User: What surface does this minibinder cover on its target, the bacterial ribonuclease VapC?
Target sequence: MSRLLVDTGPLVAWLDRRDQDHARVTAFLTEFRGRLSTTWPVLTEVCHLIPSHLVPRFLRWAAVAVEVHDLPATALADIAARIEKYHDLPMDLADASLVWLADRTGATDILTLDKRDFGVYRLSGGQRFHNVLASA
Starting binder, 78 residues: MKEFIKEFIKKIKKIIKILKKKLKKNKDDKEKKEMLEDLEEALKILDKIEKKGRPINAPQFIFYFDLVEEYEKIIKKQ

In silico complex, binder last:
Amino acid sequence: MSRLLVDTGPLVAWLDRRDQDHARVTAFLTEFRGRLSTTWPVLTEVCHLIPSHLVPRFLRWAAVAVEVHDLPATALADIAARIEKYHDLPMDLADASLVWLADRTGATDILTLDKRDFGVYRLSGGQRFHNVLASA
Amino acid sequence: MKEFIKEFIKKIKKIIKILKKKLKKNKDDKEKKEMLEDLEEALKILDKIEKKGRPINAPQFIFYFDLVEEYEKIIKKQ
């Protein structure tokens, strides 16, 4: 659990007290001591979904709390192939970028509110994601 | 570090007190209601961490520090 991938949903829920998952995600992040990792597509999606006045505060937090990974141009072909593979359960760019990051880092622990999709996605070697919110 | 957290909690309580006074004068002020709710949640979390004697998670503390500074500036303008 030293490196934890983080998806859009938990970050949005954390930033919105009215979200039904706000309390659960806030409690997790309060106790979590490892390294949060994510990608620029995920950050972009969060910034799109939260109120604009929160964006600078979110980014200042992310600058110290999150290891943010760039997607090099060479990753685009791999990402395209993954999105095509999952056409029956559509994978957006943010999701695909996290699968790419998992392959690159070997990290399989993920903080996500999406029980279905990340339960289906697989790393290149066939490994499953472990959703830290879904396991009890 | 404990002294800093205690002083920060005191600052949050002062801002909450000011917000409650302003809300008594204008109970329909939606912006100040939201600010109050944000600060009350922050206080609850920080008080829990302080009482447990645990080291504060620096990234989460920075988020609350930034929030409090922003709200203090807003209140001073009004």
């Amino acid at each position: 659990m030293s490196r934890l991938l983080v998806d859009t949903g938990p970050l949005v829920a954390w930033l919105d007290r009215r979200d039904q998952d706000h309390a659960r995600v806030t409690a997790f992040l309060t106790e979590f001591r490892g390294r949060l990792s994510t990608t620029w597509p995920v950050l972009t999606e969060v910034c799109h979904l939260i109120p604009s006045h929160l964006v600078p505060r979110f980014l200042r937090w992310a600058a110290v709390a999150v290891e943010v990974h760039d997607l090099p141009a060479t990753a685009l072909a791999d990402i395209a192939a993954r999105i095509e593979k999952y056409h029956d359960l559509p994978m957006d760019l943010a999701d695909a970028s996290l699968v790419w990051l998992a392959d690159r880092t070997g990290a399989t622990d993920i903080l996500t509110l999406d029980k279905r999709d990340f339960g289906v996605y697989r790393l290149s070697g066939g490994q499953r994601f472990h959703n830290v919110l879904a396991s009890a | 570090m404990k002294e800093f957290i205690k002083e920060f909690i005191k600052k949050i309580k002062k801002i909450i007190k000011i917000l409650k006074k302003k809300l008594k004068k204008n109970k329909d002020d939606k912006e100040k209601k939201e600010m109050l709710e944000d600060l009350e949640e922050a206080l609850k979390i920080l008080d829990k961490i302080e009482k447990k004697g645990r080291p504060i998670n620096a990234p989460q503390f920075i988020f609350y520090f930034d929030l409090v500074e922003e709200y203090e500036k807003i209140i001073k303008k009004q």

Advisor: It covers a mostly helical face of VapC, where hydrophobic residues such as Trp14, Leu15, Trp61 and Val64 are flanked by arginines. The binder's second helix faces target Arg17, Arg18, His22 and Thr30, and the following loop runs past target Glu31 to Arg33. Its third helix lies over the hydrophobic patch and reaches target Arg57 and Arg60. Every structure and binding outcome here is computed, and none is measured.

User: With the starting binder as the working design, how does the Glu37→Asp mutant compare in predicted affinity?

Advisor: It falls short. Binder Glu37, in the second helix, forms a salt bridge with target Arg17. Aspartate keeps the charge but is one carbon shorter, and the mutant has no reliable placement on the target. Reach probably matters here as well as charge.

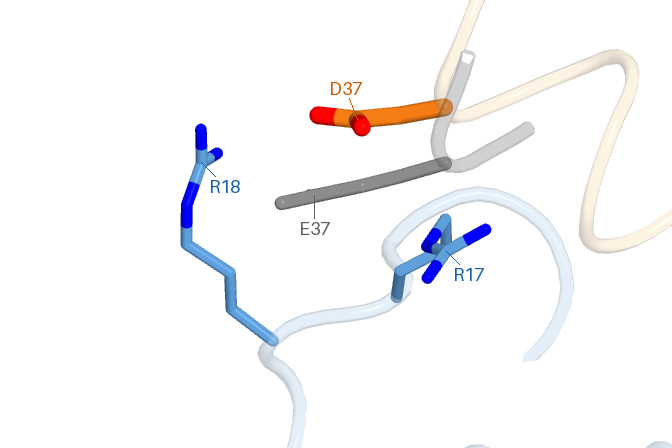
Glu37→Asp near target Arg17 and Arg18, with the old side chain gray, the new one orange and target residues blue. These views use one predicted model apiece and draw its polar contacts as dashes; only those that persist from model to model count as bonds in the text.

User: Does Pro59→Asp weaken predicted binding?

Advisor: Yes, it does. Binder Pro59, near the start of the third helix, rests against target Ala65. With aspartate, the binding position becomes uncertain. A charge may suit this nonpolar spot poorly, and the backbone also loses proline's rigidity.

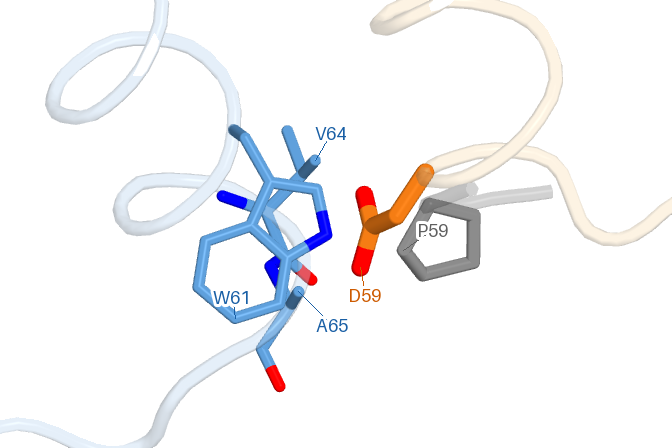
Pro59→Asp, laid onto the earlier design's pose, near target Trp61, Val64 and Ala65.

User: Say whether Pro59→Gln raises predicted binding.

Advisor: It doesn't; it lowers it. Glutamine is neutral, yet no dependable pose emerges to show what replaces the contact with target Ala65. Charge alone therefore seems not to explain the aspartate result.

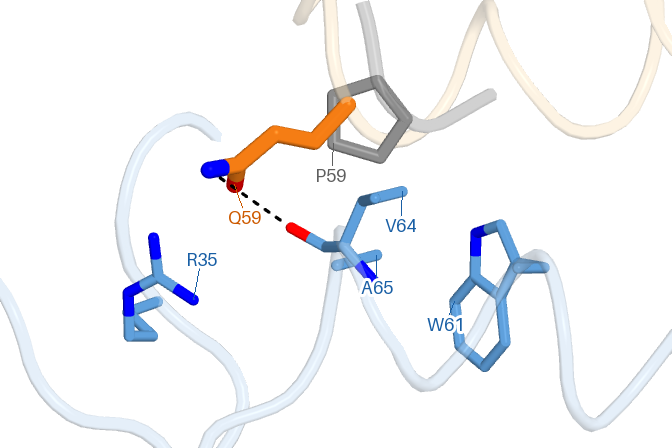
Pro59→Gln near target Arg35, Trp61, Val64 and Ala65.

User: Is predicted binding preserved, improved or reduced following Ile49→Leu?

Advisor: Improved, and this mutant becomes the working design. Both side chains lie against target Thr30 from the binder's second helix, so the contacts don't explain the gain. Leucine branches farther from the backbone and generally suits helices better, which may contribute.

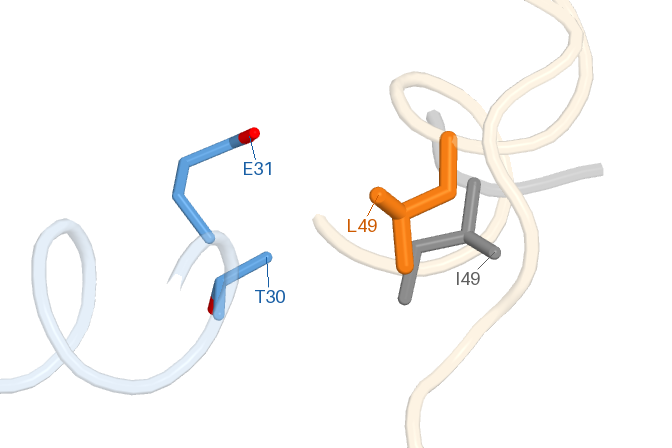
Ile49→Leu near target Thr30 and Glu31.

User: What is the net effect on predicted binding of adding Glu41→Asp?

Advisor: A large net loss. Binder Glu41, in the second helix, lies against target Arg17 and His22 and hydrogen-bonds to the histidine. The aspartate mutant cannot be placed with confidence. Its shorter side chain may be unable to serve both neighbors.

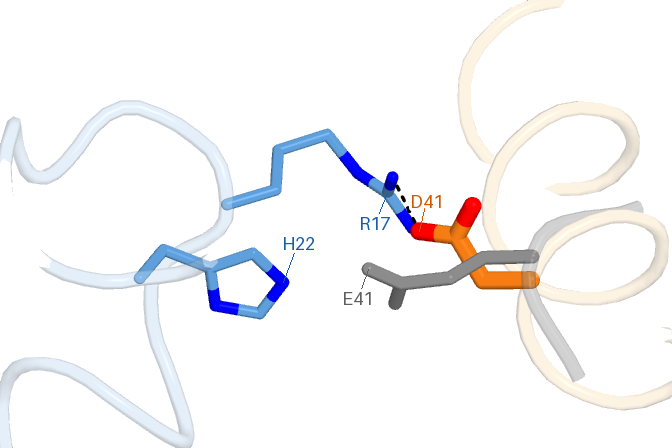
Glu41→Asp near target Arg17 and His22.

User: How does Glu41→Gln compare with the working design in predicted affinity?

Advisor: It falls far short. Glutamine has glutamate's length and could in principle hydrogen-bond to target His22, but the pose is again unresolved. Together, the two substitutions suggest that this site beside target Arg17 needs both length and negative charge.

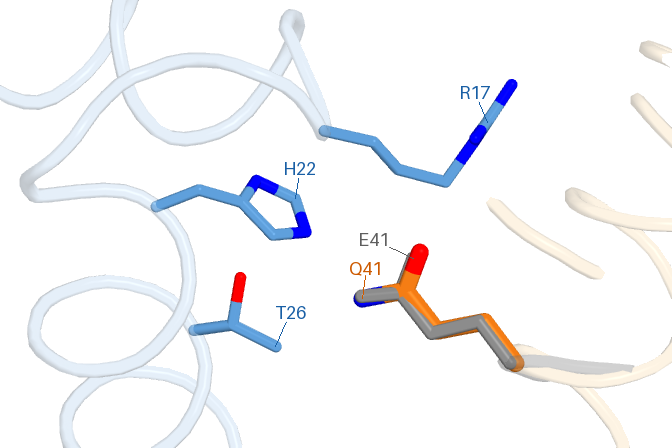
Glu41→Gln, laid onto the earlier design's pose, near target Arg17, His22 and Thr26.

User: Does Glu70→Arg weaken predicted binding?

Advisor: Yes, greatly. Binder Glu70, in the third helix, makes a salt bridge with target Arg57, and the mutant has no convincing docked position. Reversing the charge presumably turns an attraction into a repulsion.

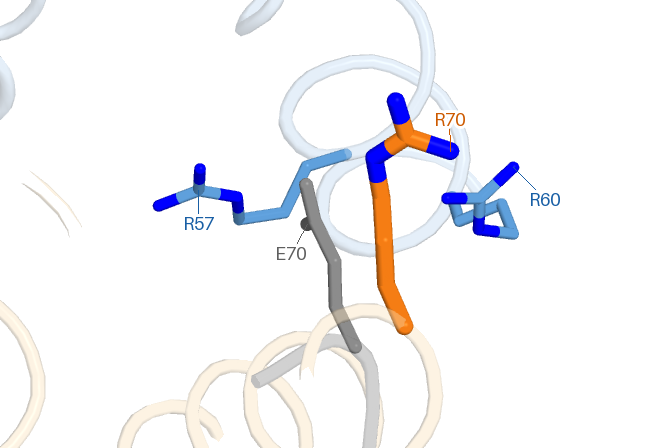
Glu70→Arg near target Arg57 and Arg60.

User: Say whether Phe63→Pro raises predicted binding.

Advisor: It doesn't; it lowers it sharply. Binder Phe63 presses its ring against target Trp14, Leu15, Arg57 and Trp61. No trustworthy pose remains with proline, which is probably too small to cover that patch and may also kink the third helix.

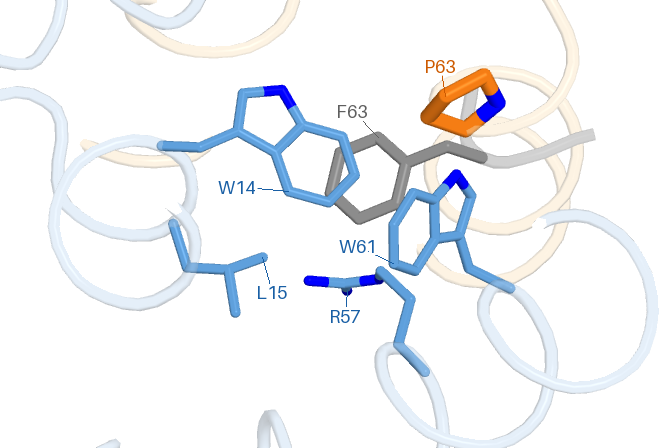
Phe63→Pro, laid onto the earlier design's pose, near target Trp14, Leu15, Arg57 and Trp61.

User: Is predicted binding preserved, improved or reduced following Leu67→Trp?

Advisor: Greatly reduced. Binder Leu67, one helical turn beyond Phe63, leans on target Arg57. Tryptophan can stack against arginine, but here the arrangement of the complex becomes uncertain. Its rigid double ring may be too bulky for the space.

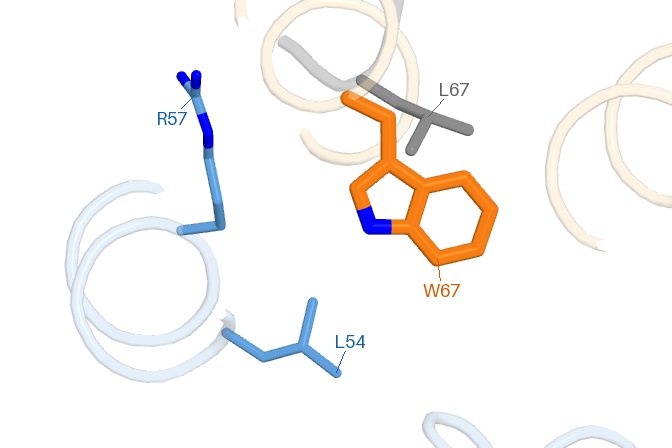
Leu67→Trp near target Leu54 and Arg57.

User: What is the net effect of Pro59→Tyr on predicted binding?

Advisor: A net loss. In the working design, binder Pro59 touches target Ala65 and its backbone hydrogen-bonds to target Trp61. Tyrosine leaves no clear binding pose. As with the smaller polar replacements, losing the compact, rigid ring may be the cost.

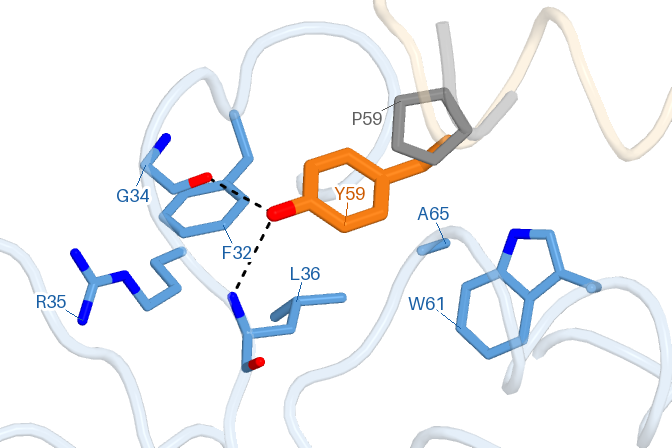
Pro59→Tyr near target Phe32, Leu36, Trp61 and Ala65.

User: How does the Leu67→Met mutant compare in predicted affinity?

Advisor: It far outperforms the working design and takes its place, carrying Leu49 along. Methionine lies against target Arg57 as leucine does, but contacts shift elsewhere. Binder Asn57 gains a hydrogen bond to the backbone of target Thr30, and binder Gln60 leaves Thr30 to hydrogen-bond with target Trp61, while binder Pro59 loses its bond to Trp61. A slender, flexible side chain may let the helix settle better than branched leucine or bulky tryptophan allows.

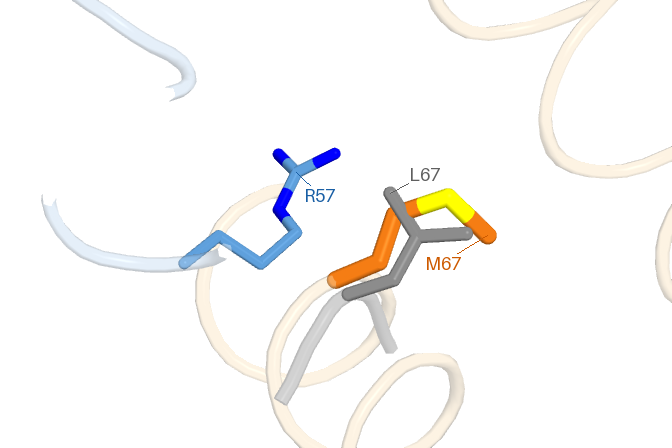
Leu67→Met beside target Arg57.

User: Does Asp66→Asn weaken predicted binding?

Advisor: Yes, it does. Binder Asp66, in the third helix, sits against target Arg60 and forms a salt bridge with it. Asparagine only grazes target Arg60 and Trp61. Binder Gln60 also switches its hydrogen bond from Trp61 back to target Thr30, and binder Pro59 bonds to Trp61 again. Since the two side chains are similar in size, the missing charge is the likely cause.

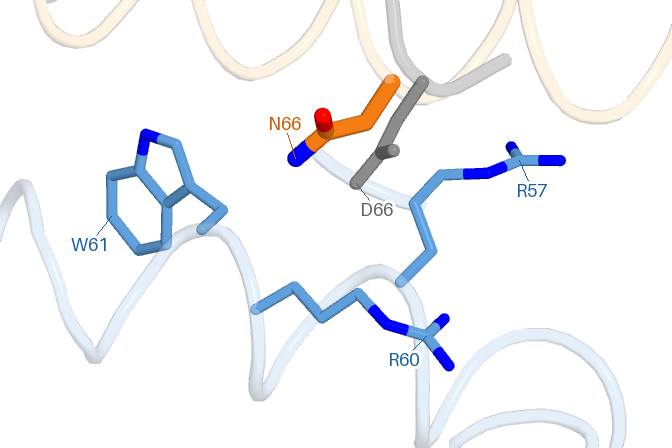
Asp66→Asn near target Arg57, Arg60 and Trp61.

User: Say whether Glu70→Gln raises predicted binding.

Advisor: It doesn't; it lowers it a great deal. Glutamine still reaches target Arg57, but offers a hydrogen bond where glutamate makes a salt bridge. Alongside the arginine mutant, this suggests that binder position 70 needs the negative charge itself.

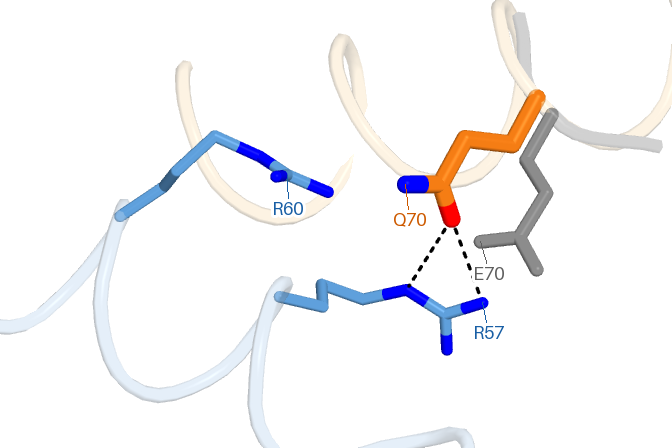
Glu70→Gln near target Arg57 and Arg60.

User: Is predicted binding preserved, improved or reduced following Pro59→Leu?

Advisor: Reduced. Binder Pro59 now rests on target Val64 and Ala65. Leucine touches target Phe32, Leu36, Trp61 and Ala65 and makes a backbone hydrogen bond to Trp61. Meanwhile, binder Gln60 gives up target Leu29 and Trp61 for Thr30. The broader hydrophobic contact brings no benefit, and since polar, charged and aromatic replacements also lose, proline's shaping of the helix start seems to be what counts.

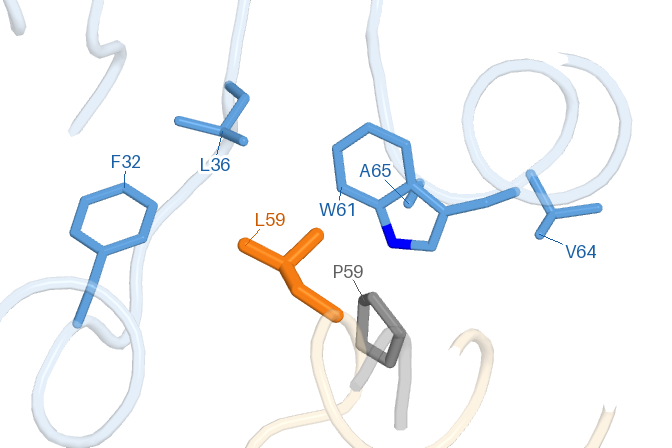
Pro59→Leu near target Phe32, Leu36, Trp61, Val64 and Ala65.

User: What is the net effect of Phe63→Tyr on predicted binding?

Advisor: A large net loss. Tyrosine keeps the contacts with target Trp14, Leu15, Arg57 and Trp61 and adds a hydrogen bond to Arg57. However, the binder shifts, and its loop loses hydrogen bonds from Pro55 to target Arg33 and from Asn57 to the backbone of target Leu29 and Thr30. Accommodating the hydroxyl appears to cost more than its new bond returns.

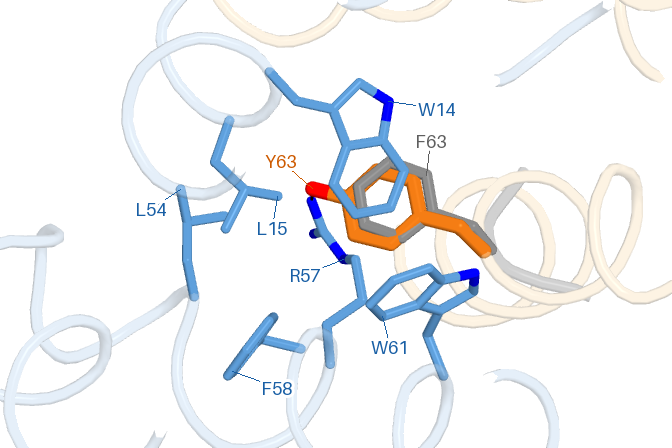
Phe63→Tyr among target Trp14, Leu15, Leu54, Arg57, Phe58 and Trp61.

User: How does Glu7→Lys compare with the working design in predicted affinity?

Advisor: It falls short. Neither side chain, in the binder's first helix, has a lasting contact with the target, so the contacts offer no explanation. A more positive binder might be less attracted to this arginine-rich face, but that is conjecture.

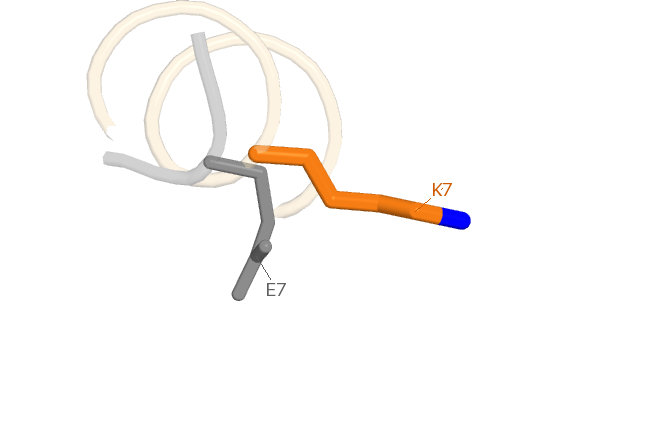
Glu7→Lys, with no target residue close enough to be drawn.

User: Does Phe63→Glu weaken predicted binding?

Advisor: Yes, severely. The ring that covers target Trp14, Leu15 and Trp61 is gone, and no credible pose is found. Although target Arg57 is nearby, burying a carboxylate against hydrophobic residues is probably too costly. With the proline and tyrosine results, this points to a site suited to a plain aromatic ring.

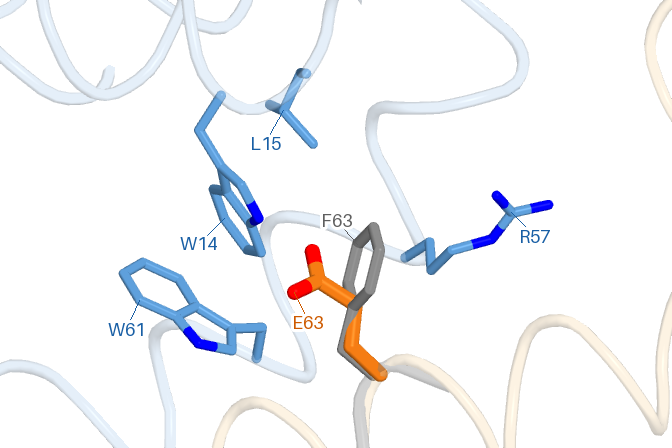
Phe63→Glu, laid onto the earlier design's pose, near target Trp14, Leu15, Arg57 and Trp61.

User: Say whether Ile45→Tyr raises predicted binding.

Advisor: It doesn't; it lowers it substantially. Binder Ile45, in the second helix, only brushes target Thr26 and Thr30. Tyrosine settles against Thr30, but binder Leu49 loses its contact there, and the loop's hydrogen bonds from Pro55 to target Arg33 and from Asn57 to target Leu29 disappear. Binder Pro59 picks up contacts with target Leu36 and Trp61, apparently without compensating. The larger ring seems to crowd out its neighbors.

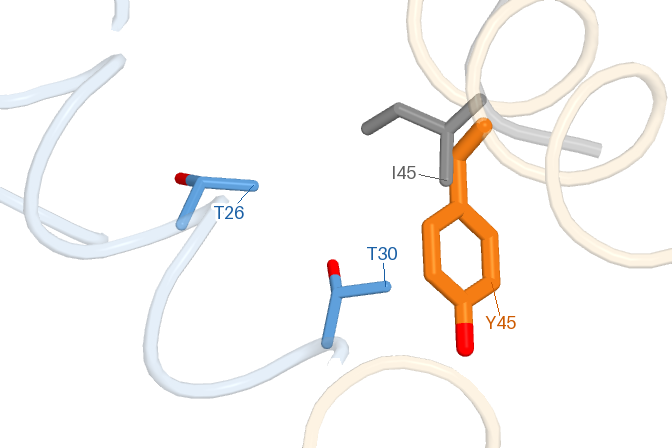
Ile45→Tyr near target Thr26 and Thr30.

User: Which design is best overall, and what does this target want from a binder?

Advisor: The best carries Ile49→Leu + Leu67→Met. It is predicted to bind far better than the starting binder, with a confidently modelled interface.
Final sequence: MKEFIKEFIKKIKKIIKILKKKLKKNKDDKEKKEMLEDLEEALKILDKLEKKGRPINAPQFIFYFDMVEEYEKIIKKQ

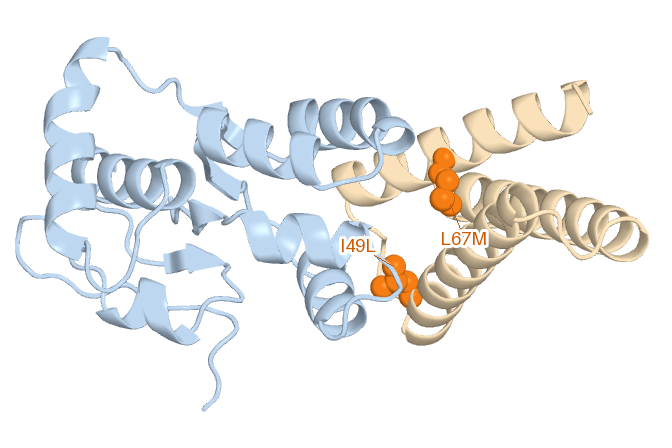
The whole final complex, with the target pale blue, the binder pale orange and the side chains changed by Ile49→Leu + Leu67→Met as orange spheres.

The predictions favor a hydrophobic anchor flanked by acidic side chains. Binder Phe63 supplies the anchor, a plain aromatic ring over target Trp14, Leu15 and Trp61. On the third helix, Asp66 and Glu70 need their negative charges for target Arg60 and Arg57. On the second, full-length glutamates are preferred at position 37, facing target Arg17, and at 41, facing Arg17 and His22. Binder Glu34 and Asp38 also form salt bridges with Arg17, though their importance is untested.

For packing, the models favor flexible methionine at binder position 67 against target Arg57, leucine at 49 against target Thr30, and proline at 59 beside target Val64 and Ala65. Hydrogen bonds from the loop's Pro55 and Asn57 look worth preserving, since losing them accompanies large predicted drops.

The predictions argue against shortening glutamates 37 and 41, neutralizing the acids at 41, 66 and 70, and introducing lysine at 7 or arginine at 70. They also disfavor bulky aromatics at 45, 59 and 67, and even an added hydroxyl at 63, where an extra contact comes with a shift of the whole binder.